The binder covered a largely hydrophobic surface of RsfS, a ribosomal silencing factor from Chloroflexota. Aromatic and aliphatic side chains from strands, loops and a helix formed this surface, with acidic residues alongside.

Target sequence: MNQSLRDAAQDARLAVDLASEAIASDILLLDISTSSDFADYFVIMSASSVRQINSLSESIDKGLRDSGLTRHHKEGIASSGWVLLDFGDLIIHIFGIEQREHYNLESAWSQATEVIRLQ

Starting minibinder, 67 residues: NLNVKNADSPADLFLAVINYLAKVKREKGKISDEDRKIAREILDALEKAGFKEPEMIERLKEAVKRR

This is the structural model for those sequences.
Amino acid sequence: MNQSLRDAAQDARLAVDLASEAIASDILLLDISTSSDFADYFVIMSASSVRQINSLSESIDKGLRDSGLTRHHKEGIASSGWVLLDFGDLIIHIFGIEQREHYNLESAWSQATEVIRLQ
Amino acid sequence: NLNVKNADSPADLFLAVINYLAKVKREKGKISDEDRKIAREILDALEKAGFKEPEMIERLKEAVKRR
């Protein structure tokens, strides 16, 4: 098994691709590894409905699992407009459009390296 | 600044702690005693609000701890 060669950056890019395929908007990949011991990457995205938040959560979780990455934890409720998928070094944030603007996580982490931004 | 408000959801509290961590790193650990106290209060509130991942709470606590 070549799990020891797994690269969190590669997992993060796969999450971006999965989100894009599922038509999430405002997809942002941040490298936070130099800014925090908490994780290495944030992937942040916007969804237009509660149904889409659930769909994105399922698609990303399945796609990463099929690639060999098992989720540690899922938090939040789609009806609240925020769901978090915790893969250890990679953290996925799925926001409703209003909640994305309200929490403005990107601004709080402005010192992090922006690796990918998709509209 | 950090703030604990009535009607704050688990999302509000979690993201406030995450943003505190970004602030700590940005300011290279020079965090006031008041900000540290507020961060601990937010963590306590998050735990009481039923945030369901004990390991995530412990990771946050470790990250907030003063050295």

The binder's first helix lay against target Phe38, Trp82, Tyr103 and Trp109, while a loop and its third helix reached target His73, Glu75 and Asp86. All structures and changes in binding came from computation, not measurement. Each candidate was made from the best design so far, the baseline, and compared with it. Below, edited residues belong to the binder and their contact partners to the target.

## Candidate 1: A11T, D12N, I18L, L60R

Ala11 had touched Trp82 and Tyr103, Asp12 had hydrogen-bonded to Tyr103, and Ile18 and Leu60 had both rested on Phe38. The calculation disfavored the four edits. No reliable pose emerged, so the cause remained unclear.

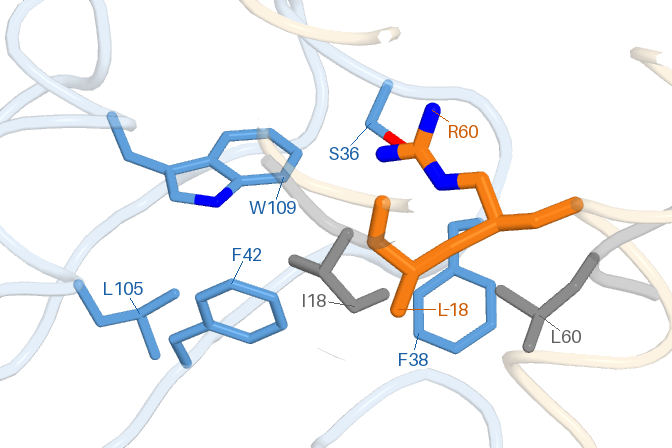
I18L and L60R, overlaid on the earlier pose near target Phe38, Phe42 and Leu105, with old side chains gray, new ones orange and target residues blue. Each close-up shows one of several predicted models, with close polar atoms joined by dashes; the text follows the consensus of the predictions, so the two can differ.

## Candidate 2: L15I, N19K, P54T, E55R

In the first helix, Leu15 had contacted Phe95, Tyr103 and Leu105, and Asn19 had touched Ala108; Pro54 and Glu55 lacked steady partners. Predicted affinity was higher, and this became the baseline. Ile15 kept leucine's partners, Lys19 hydrogen-bonded to the Tyr103 backbone, Thr54 met His73, and Arg55 reached Phe38 and formed a salt bridge with Asp89. The added polar pairings plausibly helped, though no edit was isolated.

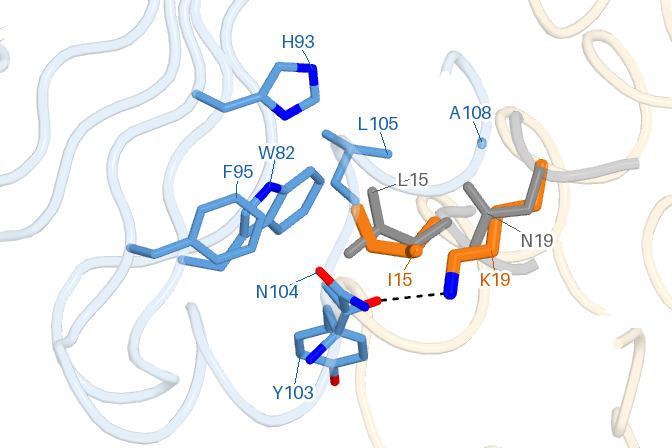
L15I and N19K beside target Phe95, Tyr103, Leu105 and Ala108.

## Candidate 3: I15L, A22S

Ile15 had sat against Phe95, Tyr103 and Leu105, and Ala22 against Trp109. The pair was predicted to diminish binding sharply, and the binder could not be placed confidently. Since leucine had been accommodated at the start, polar serine beside the tryptophan was a suspect.

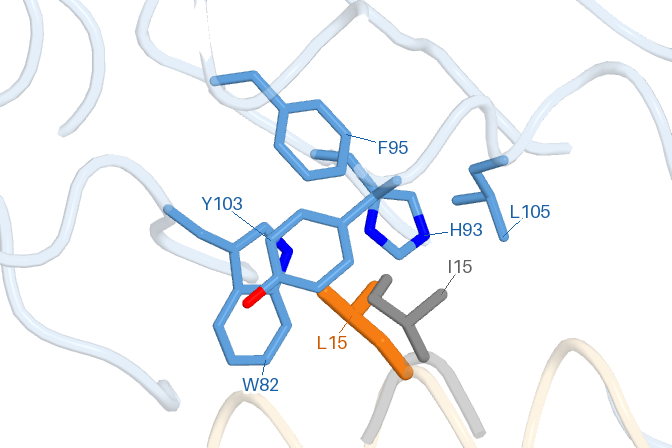
I15L near target Phe95, Tyr103 and Leu105.

## Candidate 4: P10V, M56T

Pro10 had grazed Trp82, while Met56, in the third helix, had leaned on Phe38. Predicted affinity was lower. Val10 made only marginal contact, and Thr56 hydrogen-bonded to Asp86, perhaps a poor exchange for nonpolar packing.

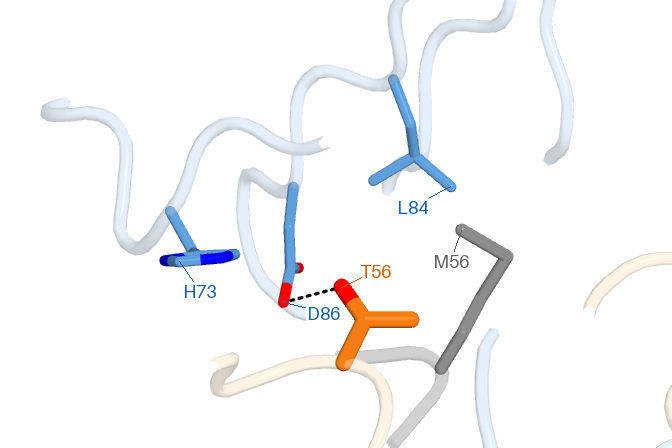
M56T near target His73, Leu84 and Asp86, with the old binder overlaid on the new pose.

## Candidate 5: M56F

An aromatic ring replaced Met56, which had touched Phe38. Predicted binding was essentially unchanged, and the baseline stayed. Phe56 reached Phe38, Leu84 and Ile91, but binder Ile15 and Ile18 lost target Leu105, possibly cancelling the gain.

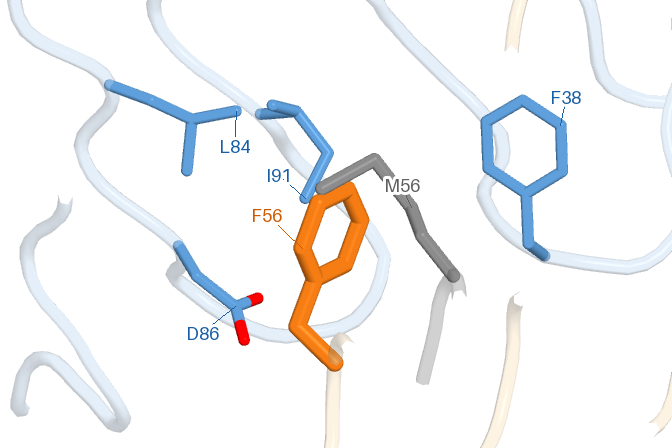
M56F near target Phe38, Leu84 and Ile91, with the old binder overlaid on the new pose.

## Candidate 6: K19M

Lys19 had donated a hydrogen bond to the Tyr103 backbone. Methionine there was disfavored by the calculation. It lay against Leu105 and Ala108 but could not make that bond, suggesting that the polar contact was worth more than the packing.

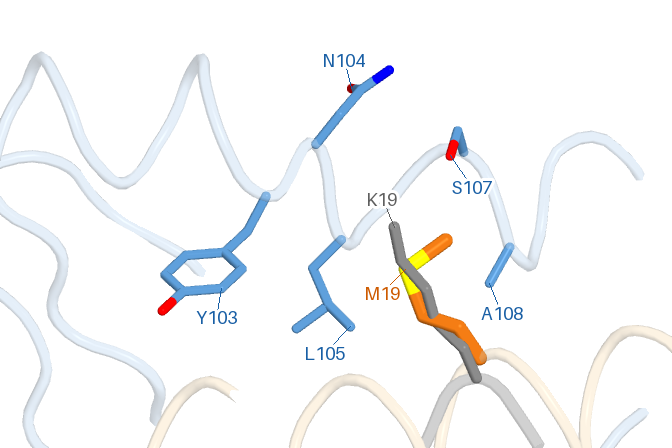
K19M beside target Tyr103, Leu105 and Ala108.

## Candidate 7: I15F

This edit enlarged Ile15, the neighbor of Phe95, Tyr103 and Leu105. It was predicted to diminish binding. Phe15 added Trp82 and His93, yet binder Asp12 lost its hydrogen bonds to target Tyr103. The bulky ring may have displaced the helix.

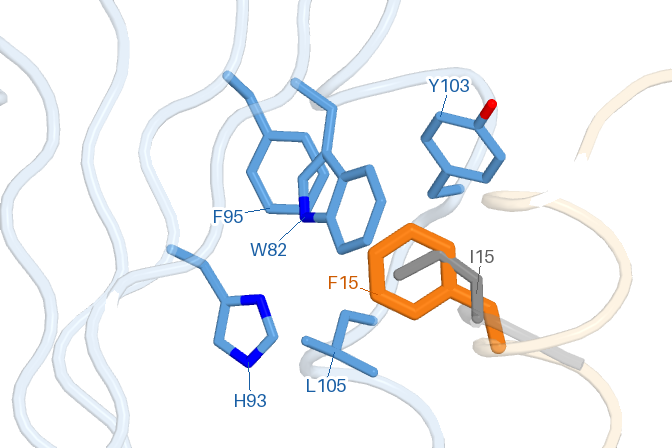
I15F among target Trp82, His93, Phe95 and Tyr103.

## Candidate 8: A45K

Ala45, in the second helix, had no lasting contact with the target. The calculation favored lysine, which was carried forward. Lys45 had no steady partner either. Binder Met56 gained target Ile91 and binder Asp12 lost a backbone hydrogen bond, but these shifts did not clearly explain the result.

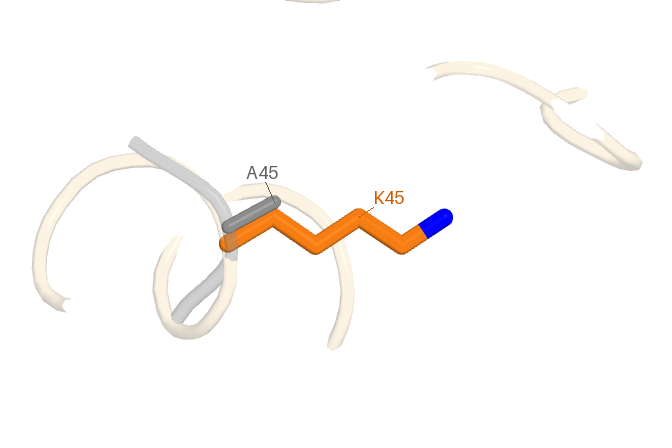
A45K, with no target residue near enough to draw.

## Candidate 9: K19I, M56I

Lys19 had bonded to the Tyr103 backbone, and Met56 had contacted Phe38 and Ile91. Predicted affinity was far lower. Ile19 rested on Leu105 and Ala108, while Ile56 exchanged its packing for a backbone hydrogen bond to Asp86. As with K19M, losing lysine's bond probably contributed.

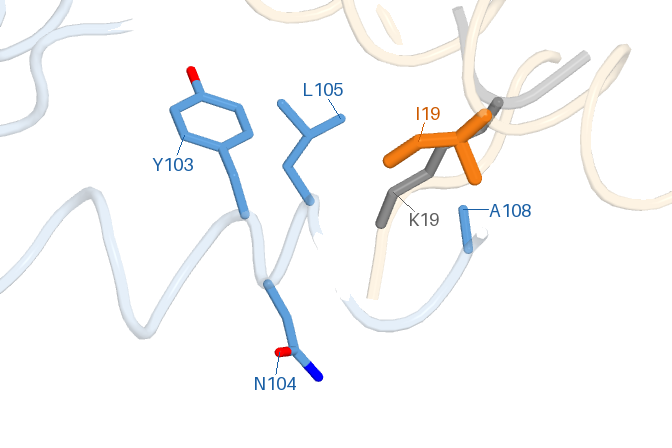
K19I near target Tyr103, Leu105 and Ala108.

## Candidate 10: L21D

Leu21, in the first helix, had lain against Phe38. Aspartate was predicted to diminish binding. It still touched Phe38 and hydrogen-bonded to Ser36, but sat close to Asp37, where repulsion between like charges likely outweighed the new bond.

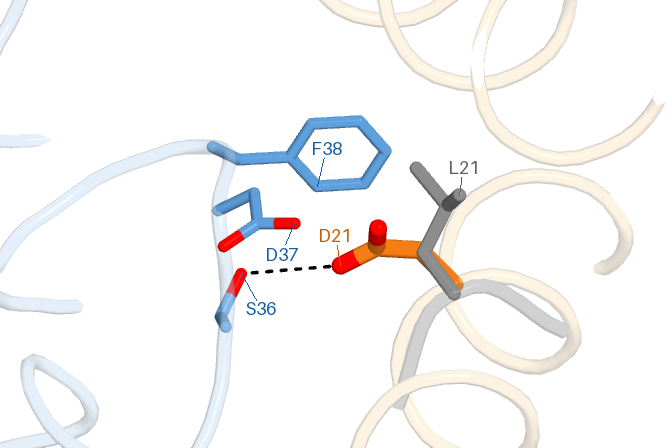
L21D beside target Ser36, Asp37 and Phe38.

## Candidate 11: I15F, R26W

Ile15 had touched Phe95 and Tyr103, and Arg26 had hydrogen-bonded to the Ala108 backbone. The calculation strongly disfavored this candidate. Phe15 added Trp82 and Leu105, whereas Trp26 found no stable partner. Losing arginine's bond may have compounded the cost of the larger ring at position 15.

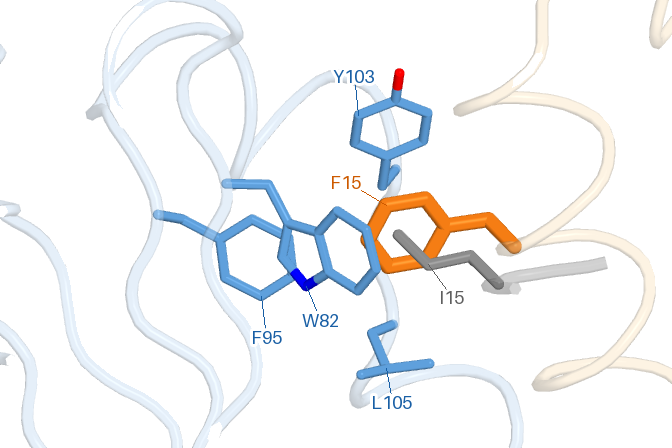
I15F among target Trp82, Phe95, Tyr103 and Leu105.

## Candidate 12: F51H

Phe51, in a binder loop, had rested against Glu75. Histidine was predicted to boost binding and joined the baseline. His51 hydrogen-bonded to Glu75, so a polar ring apparently suited the carboxylate better than a purely hydrocarbon one.

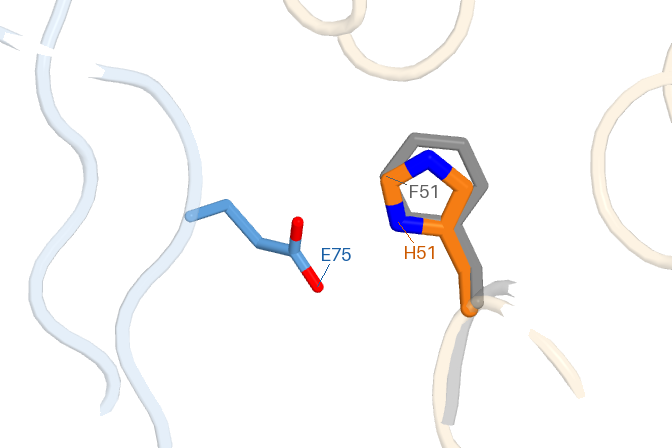
F51H beside target Glu75.

## Candidate 13: F14K, Y20M

In the first helix, Phe14 had contacted Glu75 and Trp82, while Tyr20 had no regular partner. Predicted affinity was higher, and both edits were kept. Lys14 retained both contacts and added a salt bridge to Glu75; Met20 stayed unengaged. Lysine plausibly offered its carbon chain to the tryptophan and its charge to the glutamate, although it was not tested alone.

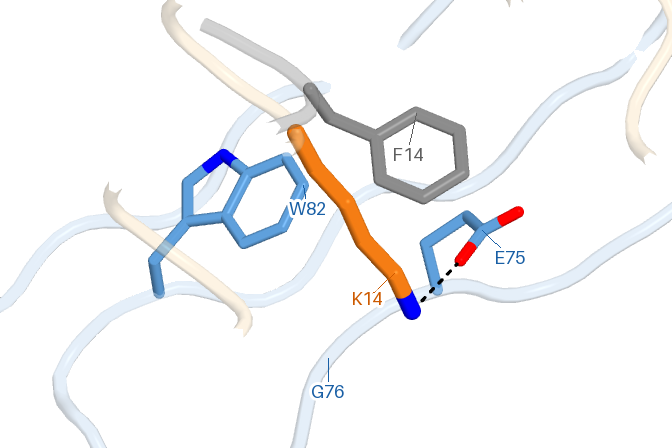
F14K near target Glu75 and Trp82.

## Candidate 14: N6E, I18L, T54N, M56I

Asn6 had lacked a steady partner. Ile18 had touched Phe42 and Trp109, Thr54 had met His73, and Met56 had contacted Phe38 and Ile91. The calculation showed no clear preference, so the baseline stood. Glu6 remained unengaged, Leu18 shifted to Phe38 and Leu105, Asn54 added a hydrogen bond to Glu75, and Ile56 only brushed the target. Gains and losses may have balanced.

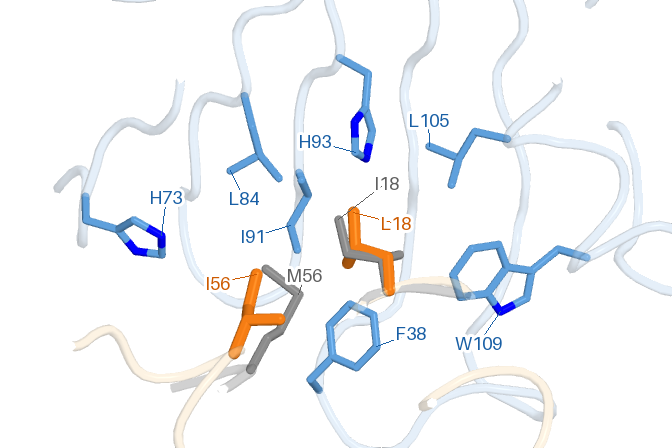
I18L and M56I near target Phe38, Ile91, Leu105 and Trp109.

## Candidate 15: I18N

An amide replaced Ile18, which had nestled against Phe42 and Trp109. Predicted affinity was much lower. Asn18 kept both partners, reached Leu105 and even hydrogen-bonded to Trp109. That bond probably could not repay the cost of stripping water from a polar group in hydrophobic surroundings.

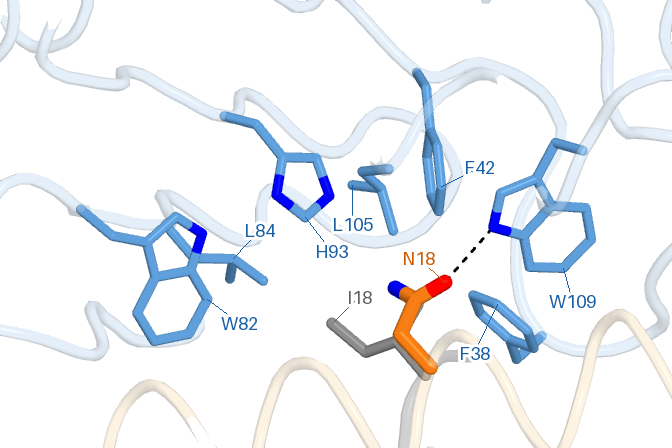
I18N among target Phe42, Leu105 and Trp109.

## Candidate 16: S9V, A11I, D12V, T54Q

Ser9 had skimmed Tyr103, Ala11 had touched it and Trp82, Asp12 had hydrogen-bonded to Tyr103, and Thr54 had contacted His73. These edits were heavily disfavored by the calculation, and no dependable pose resulted. Crowding at position 11 and the loss of aspartate's side-chain bond were possible causes that could not be separated.

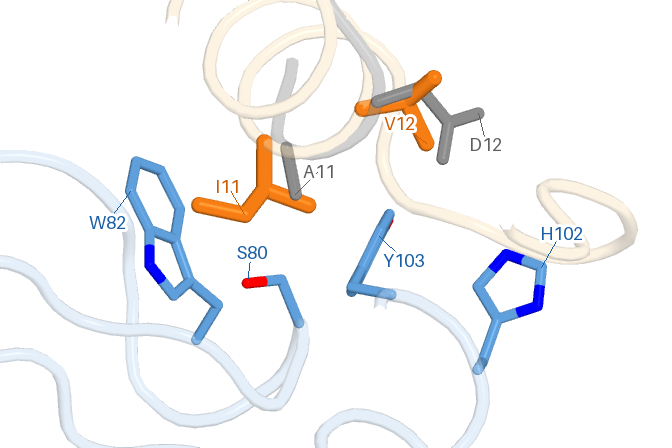
A11I and D12V, overlaid on the earlier pose near target Trp82 and Tyr103.

## Candidate 17: I18L, M56I

Ile18 had contacted Phe42 and Trp109, and Met56 had touched Phe38 and Ile91. Predicted affinity stayed about level, and the edits were not kept. Leu18 moved to Phe38 and Leu105, while Ile56 held Phe38, suggesting that similar hydrophobic side chains could stand in together.

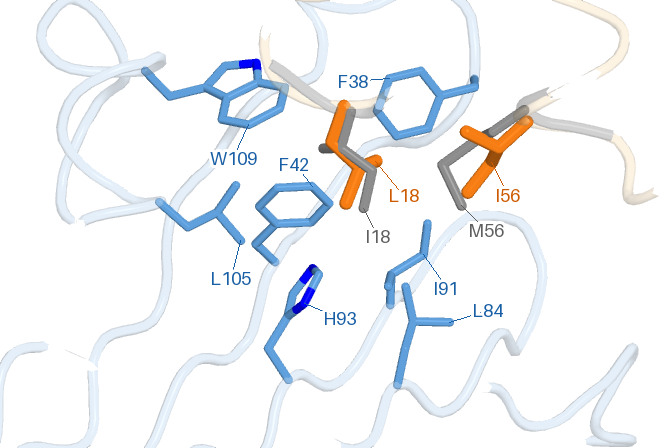
I18L and M56I near target Phe38, Phe42, Ile91 and Leu105.

## What the predictions favored

Candidate 13 was the best design, with far higher predicted affinity than the start and a confidently modelled interface. It carried F14K, L15I, N19K, Y20M, A45K, F51H, P54T and E55R.

Final sequence: NLNVKNADSPADLKIAVIKMLAKVKREKGKISDEDRKIAREILDKLEKAGHKETRMIERLKEAVKRR

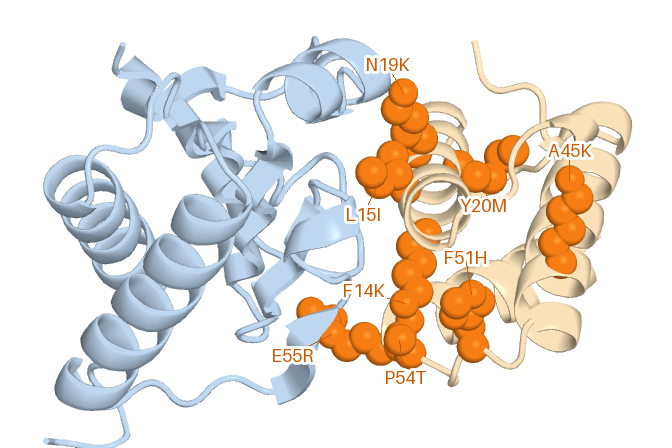
The final complex, with the target pale blue, the binder pale orange and side chains that differ from the start as orange spheres.

The predictions favored a nonpolar binder face against the target's aromatic residues: small Ala11 and Ala22, and medium-sized Ile15, Ile18, Leu21 and Met56. Positions 18 and 56 tolerated some hydrophobic alternatives.

Around that face, they favored polar side chains with matching partners. Binder Asp12 bonded to target Tyr103, and binder Lys19, Arg26 and Arg59 to the target's backbone. Binder Lys14, Lys25 and Arg55 paired with target Glu75, Asp37 and Asp86, respectively. Histidine was preferred at binder position 51, although its bond to Glu75 did not persist in the final model.

The predictions argued against phenylalanine at binder position 15, asparagine at 18, nonpolar replacements for Lys19, and a negative charge at 21. Extra contacts alone were a poor guide, since several disfavored candidates gained packing while losing a hydrogen bond.